# Fitting a minibinder to a bacterial haloacid dehalogenase domain hydrolase

The binding site on this bacterial haloacid dehalogenase domain protein hydrolase posed a mixed chemical problem. Its helices offered nonpolar alanines and leucines, but close by lay aspartates and glutamates, whose charges are costly to take out of water. A binder had to accommodate both.

Target sequence: MFKLEIPRVGMLEIKHLVLDFNGTLSVDGQVKTGVKEKLLELSKDLEIHVVTADTFGKAKKTLIDVDCKVHILPPEEAHDELKLKYVEELGAKNVCAIGNGSNDALMLAEAGLGIAVLMEEGMSREAFLAADVLVKDINDALDLLLKPLRLKATLRR

Starting minibinder, 87 residues: SIKMALIAKYKAQIRALDREQRKYTTPLVAKMSAAKNKIKASNYDKKDSSKYKQQYANLSNEYKKVSNFFQPKRKKVWKKLRAAEAQ

Here is the predicted structure of the unmutated complex.
């Protein structure tokens, strides 16, 4: 479990890391350099969940060497609502959610910590509005948890 | 080709539906974020947060109504797109 006391905000307690795959962990089907190593380190304290529409198992194959749960979203369903439901079932206050798209906005808003990333696919206005923290790279997002003094400095009041 | 033209047409229709939905959902997300911050501030100050929780719930429900209005329309176009791709 990740725990961080943030002045004038309170205690942040994270048990689960929930990430979108396309546009967040990966660009053009490729996981960004350094990401797997950081996920492996984080998995020592967090349950890692990857939520994706990938019906052909590409995400699962790519992440086989990472200790994580891959959750496949049914195609043609309302992915924004499905991602939200997944976060709610884990206990949203104990979830850090990371995403970039409009389909991530509900889960980013509901999670105890929402992080929006501005990568090659961009960041939607709804993800921007929903998140607590904005970063320019997925590695920077993961480093907020690995180097928690950065997160504390950003969120303190 | 006719196939490529149909694929491009249906992809454009999906994008238009998503854009139209965002006209309604983007303001809702902004209001939900503001309500969430007031819940956090009230909890930190050990004050009652129930009115802000209700505001958040109402906004979340309105978001879901908008999303549920557009999803069947996108699904209909997706079926046409898949059919065009299979030809």
């Amino acid at each position: 479990m990740f725990k961080l006391e943030i002045p004038r905000v309170g205690m942040l307690e994270i048990k689960h890391l929930v990430l979108d795959f396309n546009g967040t962990l990966s660009v053009d089907g490729q996981v960004k350099t350094g990401v797997k190593e950081k996920l492996l380190e984080l998995s020592k304290d967090l349950e890692i969940h990857v939520v994706t529409a990938d019906t052909f198992g590409k995400a699962k194959k790519t992440l086989i060497d990472v200790d994580c749960k891959v959750h496949i979203l049914p195609p043609e369903e309302a992915h924004d609502e499905l991602k939200l439901k997944y976060v709610e079932e884990l206990g949203a206050k104990n979830v850090c959610a990371i995403g970039n798209g409009s389909n991530d906005a509900l889960m980013l808003a509901e999670a105890g910590l929402g992080i929006a990333v501005l990568m090659e696919e961009g960041m939607s206005r709804e993800a921007f509005l929903a998140a607590d923290v904005l970063v320019k790279d997925i590695n920077d997002a993961l480093d907020l948890l690995l180097k928690p003094l950065r997160l504390k400095a950003t969120l303190r009041r | 080709s006719i196939k490529m033209a149909l694929i491009a047409k249906y992809k454009a229709q999906i994008r238009a539906l998503d854009r139209e939905q965002r006209k309604y959902t983007t303001p809702l997300v902004a209001k939900m974020s503001a309500a969430k911050n007031k819940i956090k501030a009230s909890n930190y100050d050990k004050k009652d947060s129930s009115k802000y929780k209700q505001q958040y719930a109402n906004l979340s429900n309105e978001y879901k109504k908008v999303s549920n209005f557009f999803q069947p329309k996108r699904k209909k176009v997706w079926k046409k797109l898949r059919a065009a791709e299979a030809q």

Every structure and outcome described here was computed, so all statements about binding are predictions. Each round mutated the parent, the best design up to that point, and was judged against it. Mutations always refer to the binder.

## Helix 2 and the acidic patch

Round 1 made R82→K, which was level with the parent by the score. On binder helix 2, R82 had formed a salt bridge with E76 in a target loop. The shorter lysine kept the charge but found no steady partner. Other contacts shifted too, with binder Y63 trading its hydrogen bond to target D80 for one to target E126. The parent was kept.

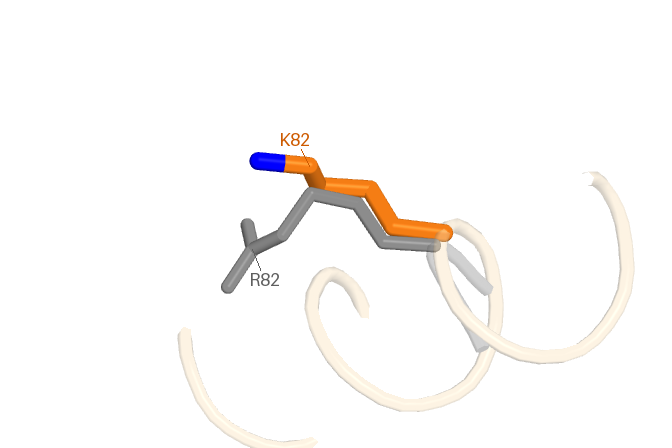
R82→K, with the old binder laid onto the new pose, the old side chain gray and the new one orange; target residues, blue in close-ups, are too distant to be drawn here. These views use one predicted model apiece and draw its polar contacts as dashes; some don't hold up in repeat predictions, and the text doesn't count them.

In round 2, K64→L + W78→R was far inferior by the score and was dropped. Binder K64 had only grazed target E81 and L84, while binder W78 had rested against target E76. The variant could not be placed reliably on the target. Removing a positive charge near a glutamate may have hurt, but the effects of the two mutations could not be separated.

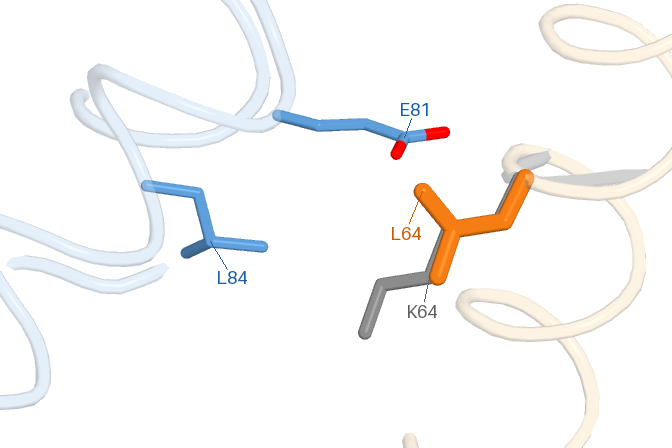
K64→L, with the variant laid onto the earlier design's pose, beside target E81 and L84.

Round 3 tried S67→F, and the score rated it inferior. The small serine on helix 2 had hydrogen-bonded to target D80, whereas the phenylalanine variant had no dependable binding position. A large nonpolar ring plausibly fitted poorly among the carboxylates, and serine stayed.

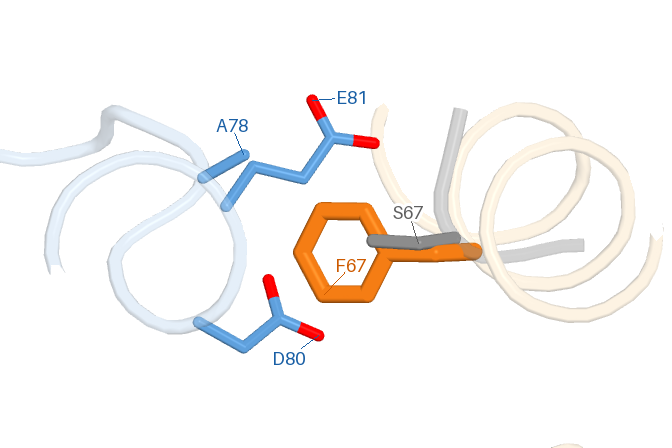
S67→F with target A78, D80 and E81.

R82→S, in round 4, left the score about unchanged. Serine gave up the salt bridge to target E76, and binder W78 also lost its contact with that glutamate. The parent remained.

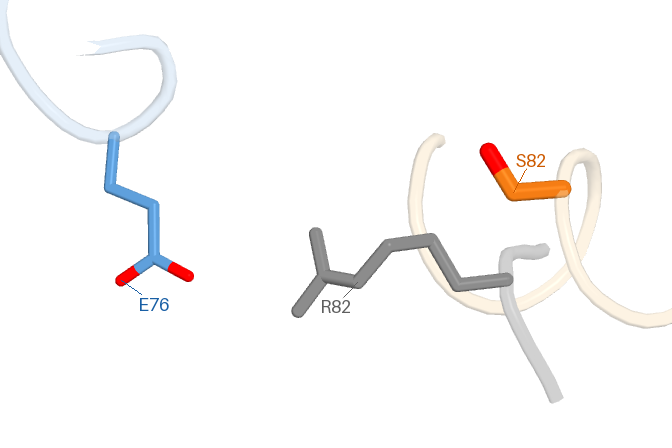
R82→S with target E76.

Round 5 introduced W78→Y, which roughly tied with the parent and was not adopted. Tryptophan had lain against target E76, while the smaller tyrosine made no lasting contact. That packing apparently contributed little.

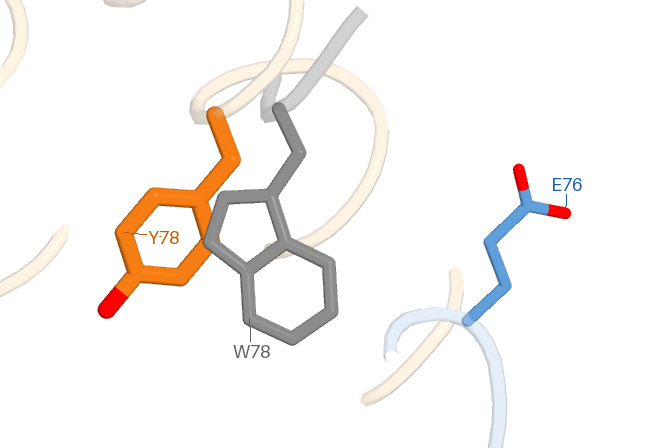
W78→Y with target E76.

With R82→Y in round 6, the score again held about steady and the parent stayed. Tyrosine did not engage the target consistently. Three different replacements had now removed the bridge to target E76 without evident cost, perhaps because water competes well for an exposed ion pair.

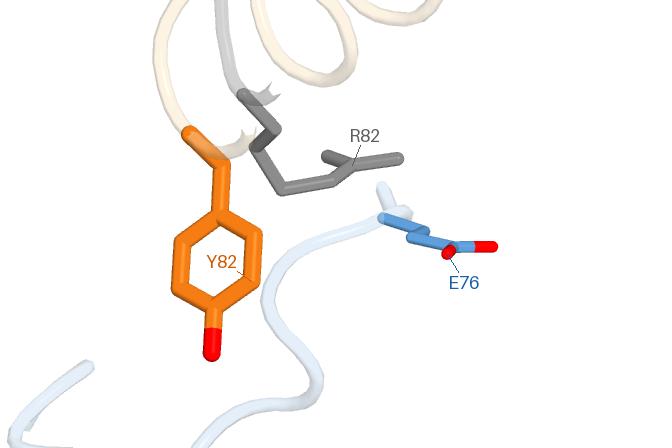
R82→Y with target E76.

## Contacts on both helices

Round 7 combined Y44→D + K64→E, a pair far inferior by the score. On binder helix 1, Y44 had lain against target R8 and V9, and the variant yielded no trustworthy pose. Aspartate removed a broad aromatic surface, while glutamate put a negative charge where it might repel target E81. Either could have been responsible, and both were discarded.

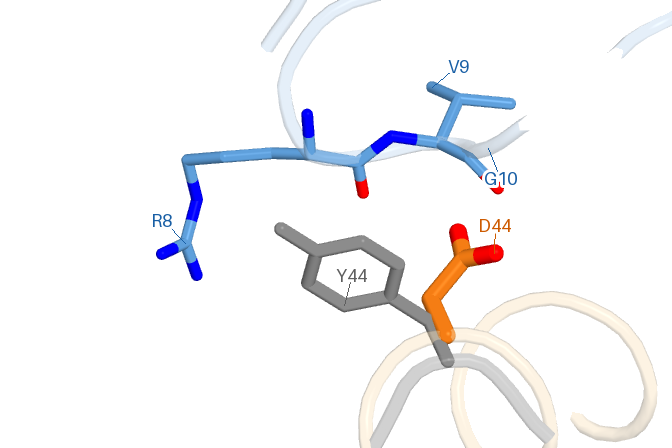
Y44→D, with the variant laid onto the earlier design's pose, beside target R8, V9 and G10.

The score judged round 8, T26→H + S67→L, inferior, so the starting design remained the parent. Binder T26 had held target E126 through packing and hydrogen bonds, one involving the backbone, and binder S67 had bonded to target D80. The variant's placement was uncertain. Both mutations replaced a small hydroxyl side chain beside a carboxylate with something bulkier, a plausible fault that could not be assigned to either alone.

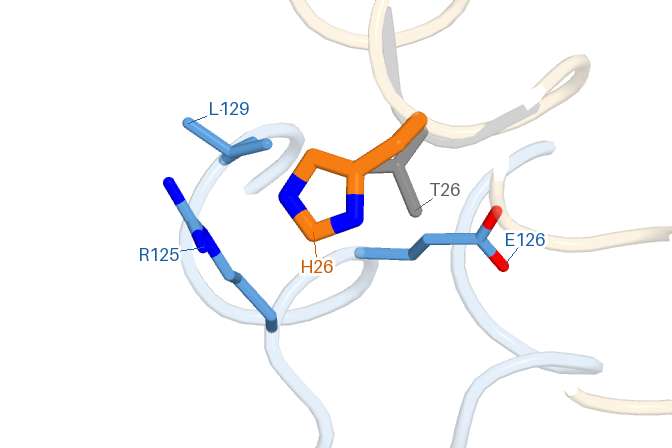
T26→H with target R125, E126 and L129.

## Along helix 1

Round 9 made Q21→K, which was far superior by the score and became the parent. The glutamine on helix 1 had only brushed target D80, whereas lysine formed a salt bridge with it. Binder S67 meanwhile moved its hydrogen bond from target D80 to E81. The gain probably came from giving each of these neighbouring acids a suitable partner.

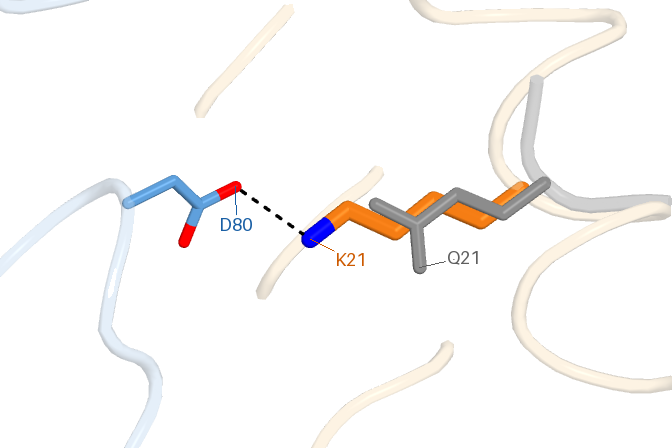
Q21→K with target D80.

K40→R, in round 10, proved superior by the score and was carried forward. Lysine had already formed a salt bridge with target D132. Arginine preserved it, added a hydrogen bond to the backbone of target G112 and touched target V9. Its guanidinium group can donate hydrogen bonds in several directions, which likely suited a carboxylate and a loop backbone lying close together. Nearby, binder K36 gained a bond to the backbone of target L108.

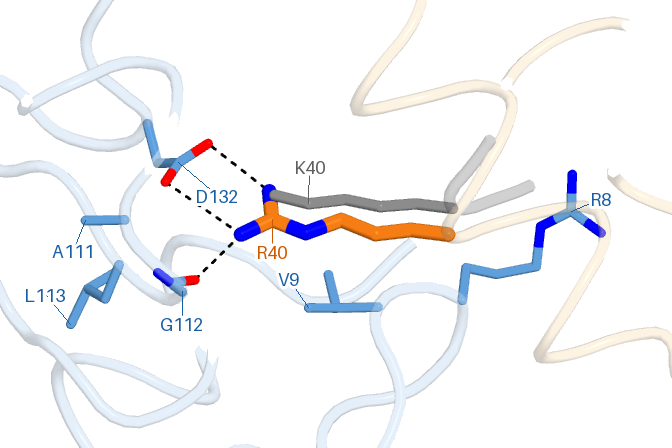
K40→R with target R8, V9, A111, G112, L113 and D132.

Round 11 paired M32→L + L59→A; the result was superior by the score, and both mutations were kept. Methionine had contacted target L106, while the branched leucine settled against target A109. Binder position 59, on helix 2, had no steady target contact before or after. Elsewhere, binder K64 gained a salt bridge to target E81. The helices may have seated better, though neither mutation could be credited alone.

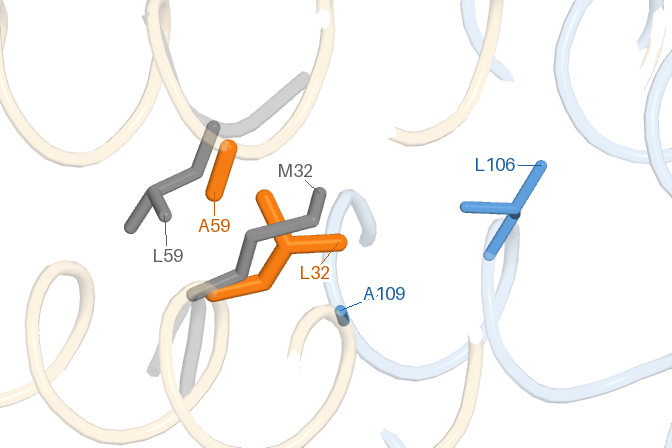
M32→L + L59→A with target L106 and A109.

## Polar side chains across the interface

In round 12, Q71→N scored on a par with the parent and was not retained. The shorter amide still touched target A78 but lost the hydrogen bond to the backbone of target E76. Binder T25 and the backbone of T26 also lost hydrogen bonds to target E126, suggesting that these bonds were not indispensable.

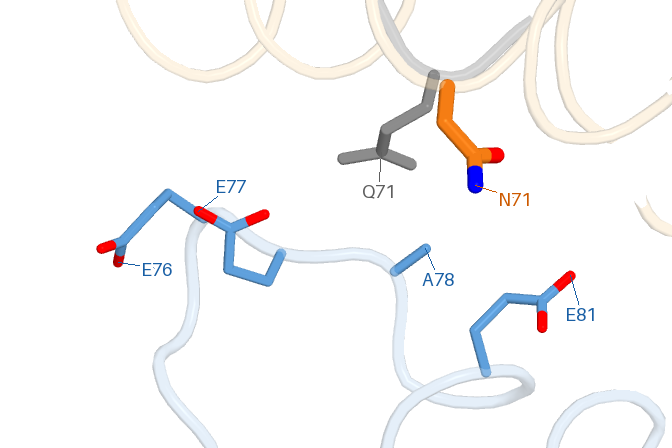
Q71→N with target E76, E77, A78 and E81.

Round 13 tested T25→F, which was far inferior by the score and was set aside. The threonine on helix 1 had hydrogen-bonded to target E126, whereas phenylalanine pressed against target S102, L106 and E126. Binder L32 lost its contact with target A109, and binder Y56 its bond to the backbone of target E110. Given round 12, the missing threonine bond seemed an insufficient explanation. More likely, the ring crowded the interface or shielded the glutamate from water.

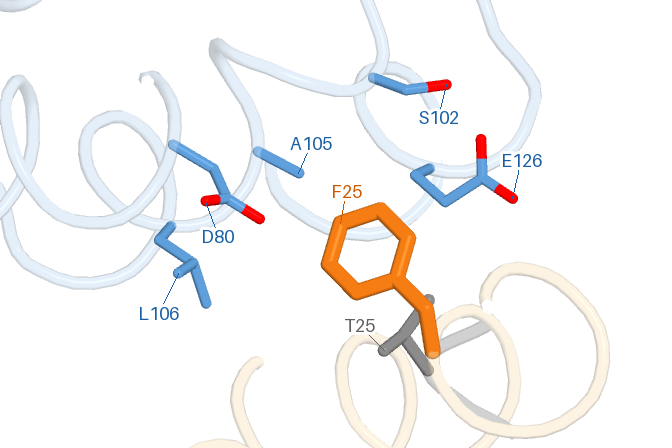
T25→F with target D80, S102, A105, L106 and E126.

D45→N, in round 14, made little difference to the score, and the parent stood. The aspartate on helix 1 had formed a salt bridge with target R8, while neutral asparagine found no stable partner. The bridge from binder K64 to target E81 also disappeared, so neither ion pair appeared essential.

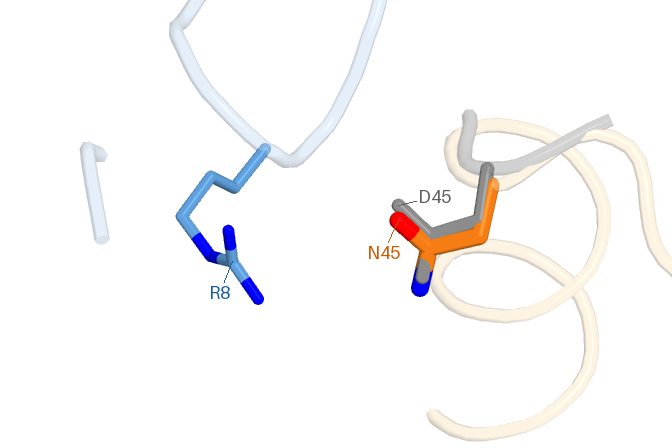
D45→N with target R8.

Round 15 made Y63→M, which the score placed far inferior to the parent. The tyrosine on helix 2 had packed against target D80 and L106 while hydrogen-bonding to D80. Methionine kept only the L106 contact, and helix 1 lost contacts with target A105 and E126. New salt bridges elsewhere did not compensate. Since tyrosine had switched hydrogen-bond partners harmlessly in round 1, its combination of ring and hydroxyl probably mattered more than one particular bond.

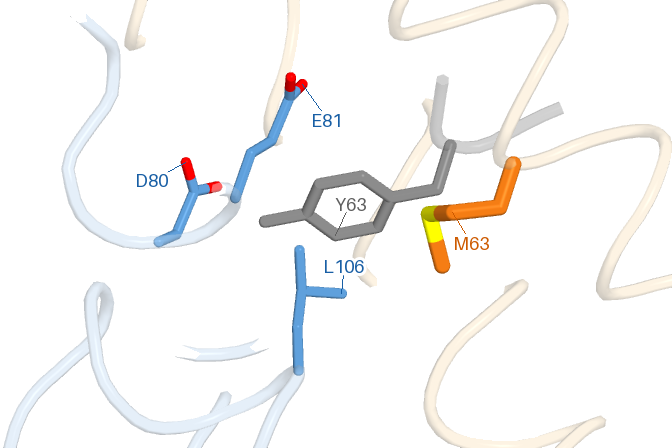
Y63→M with target D80, E81 and L106.

## The interface as a whole

The best design came from round 11 and carried Q21→K + M32→L + K40→R + L59→A. It was far superior to the start by the score, and its interface was predicted with confidence.

Final sequence: SIKMALIAKYKAQIRALDREKRKYTTPLVAKLSAAKNKIRASNYDKKDSSKYKQQYANASNEYKKVSNFFQPKRKKVWKKLRAAEAQ

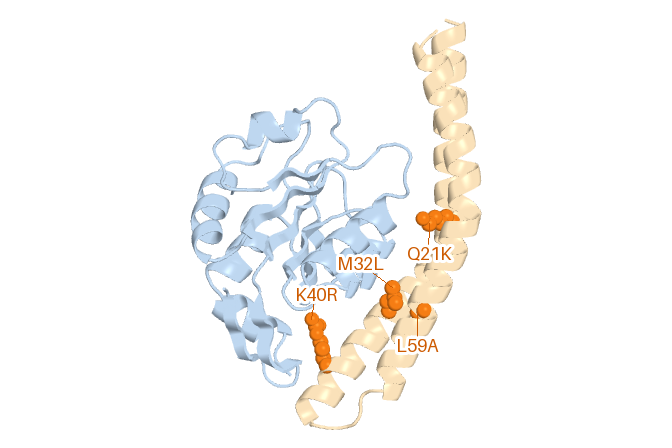
The final complex, with the target pale blue, the binder pale orange and the side chains that differ from the start as orange spheres.

The predictions favored well-placed positive charges on binder helix 1: lysine at 21 for target D80, and arginine at 40 for target D132 and the G112 backbone. Between them, binder V29, which was never varied, and L32 covered the target's nonpolar patch, with L32 supported only in combination with A59. On helix 2, the predictions favored tyrosine at 63, spanning target D80 and L106. Binder positions 45, 71, 78 and 82 tolerated the single mutations tried but offered no gain.

The predictions also favored keeping small hydroxyl side chains at binder positions 25 and 67, and avoiding bulky nonpolar rings there. Less certainly, because they were mutated only in pairs, they favored retaining binder T26, Y44 and K64, and avoiding added negative charge opposite the target's acidic patch.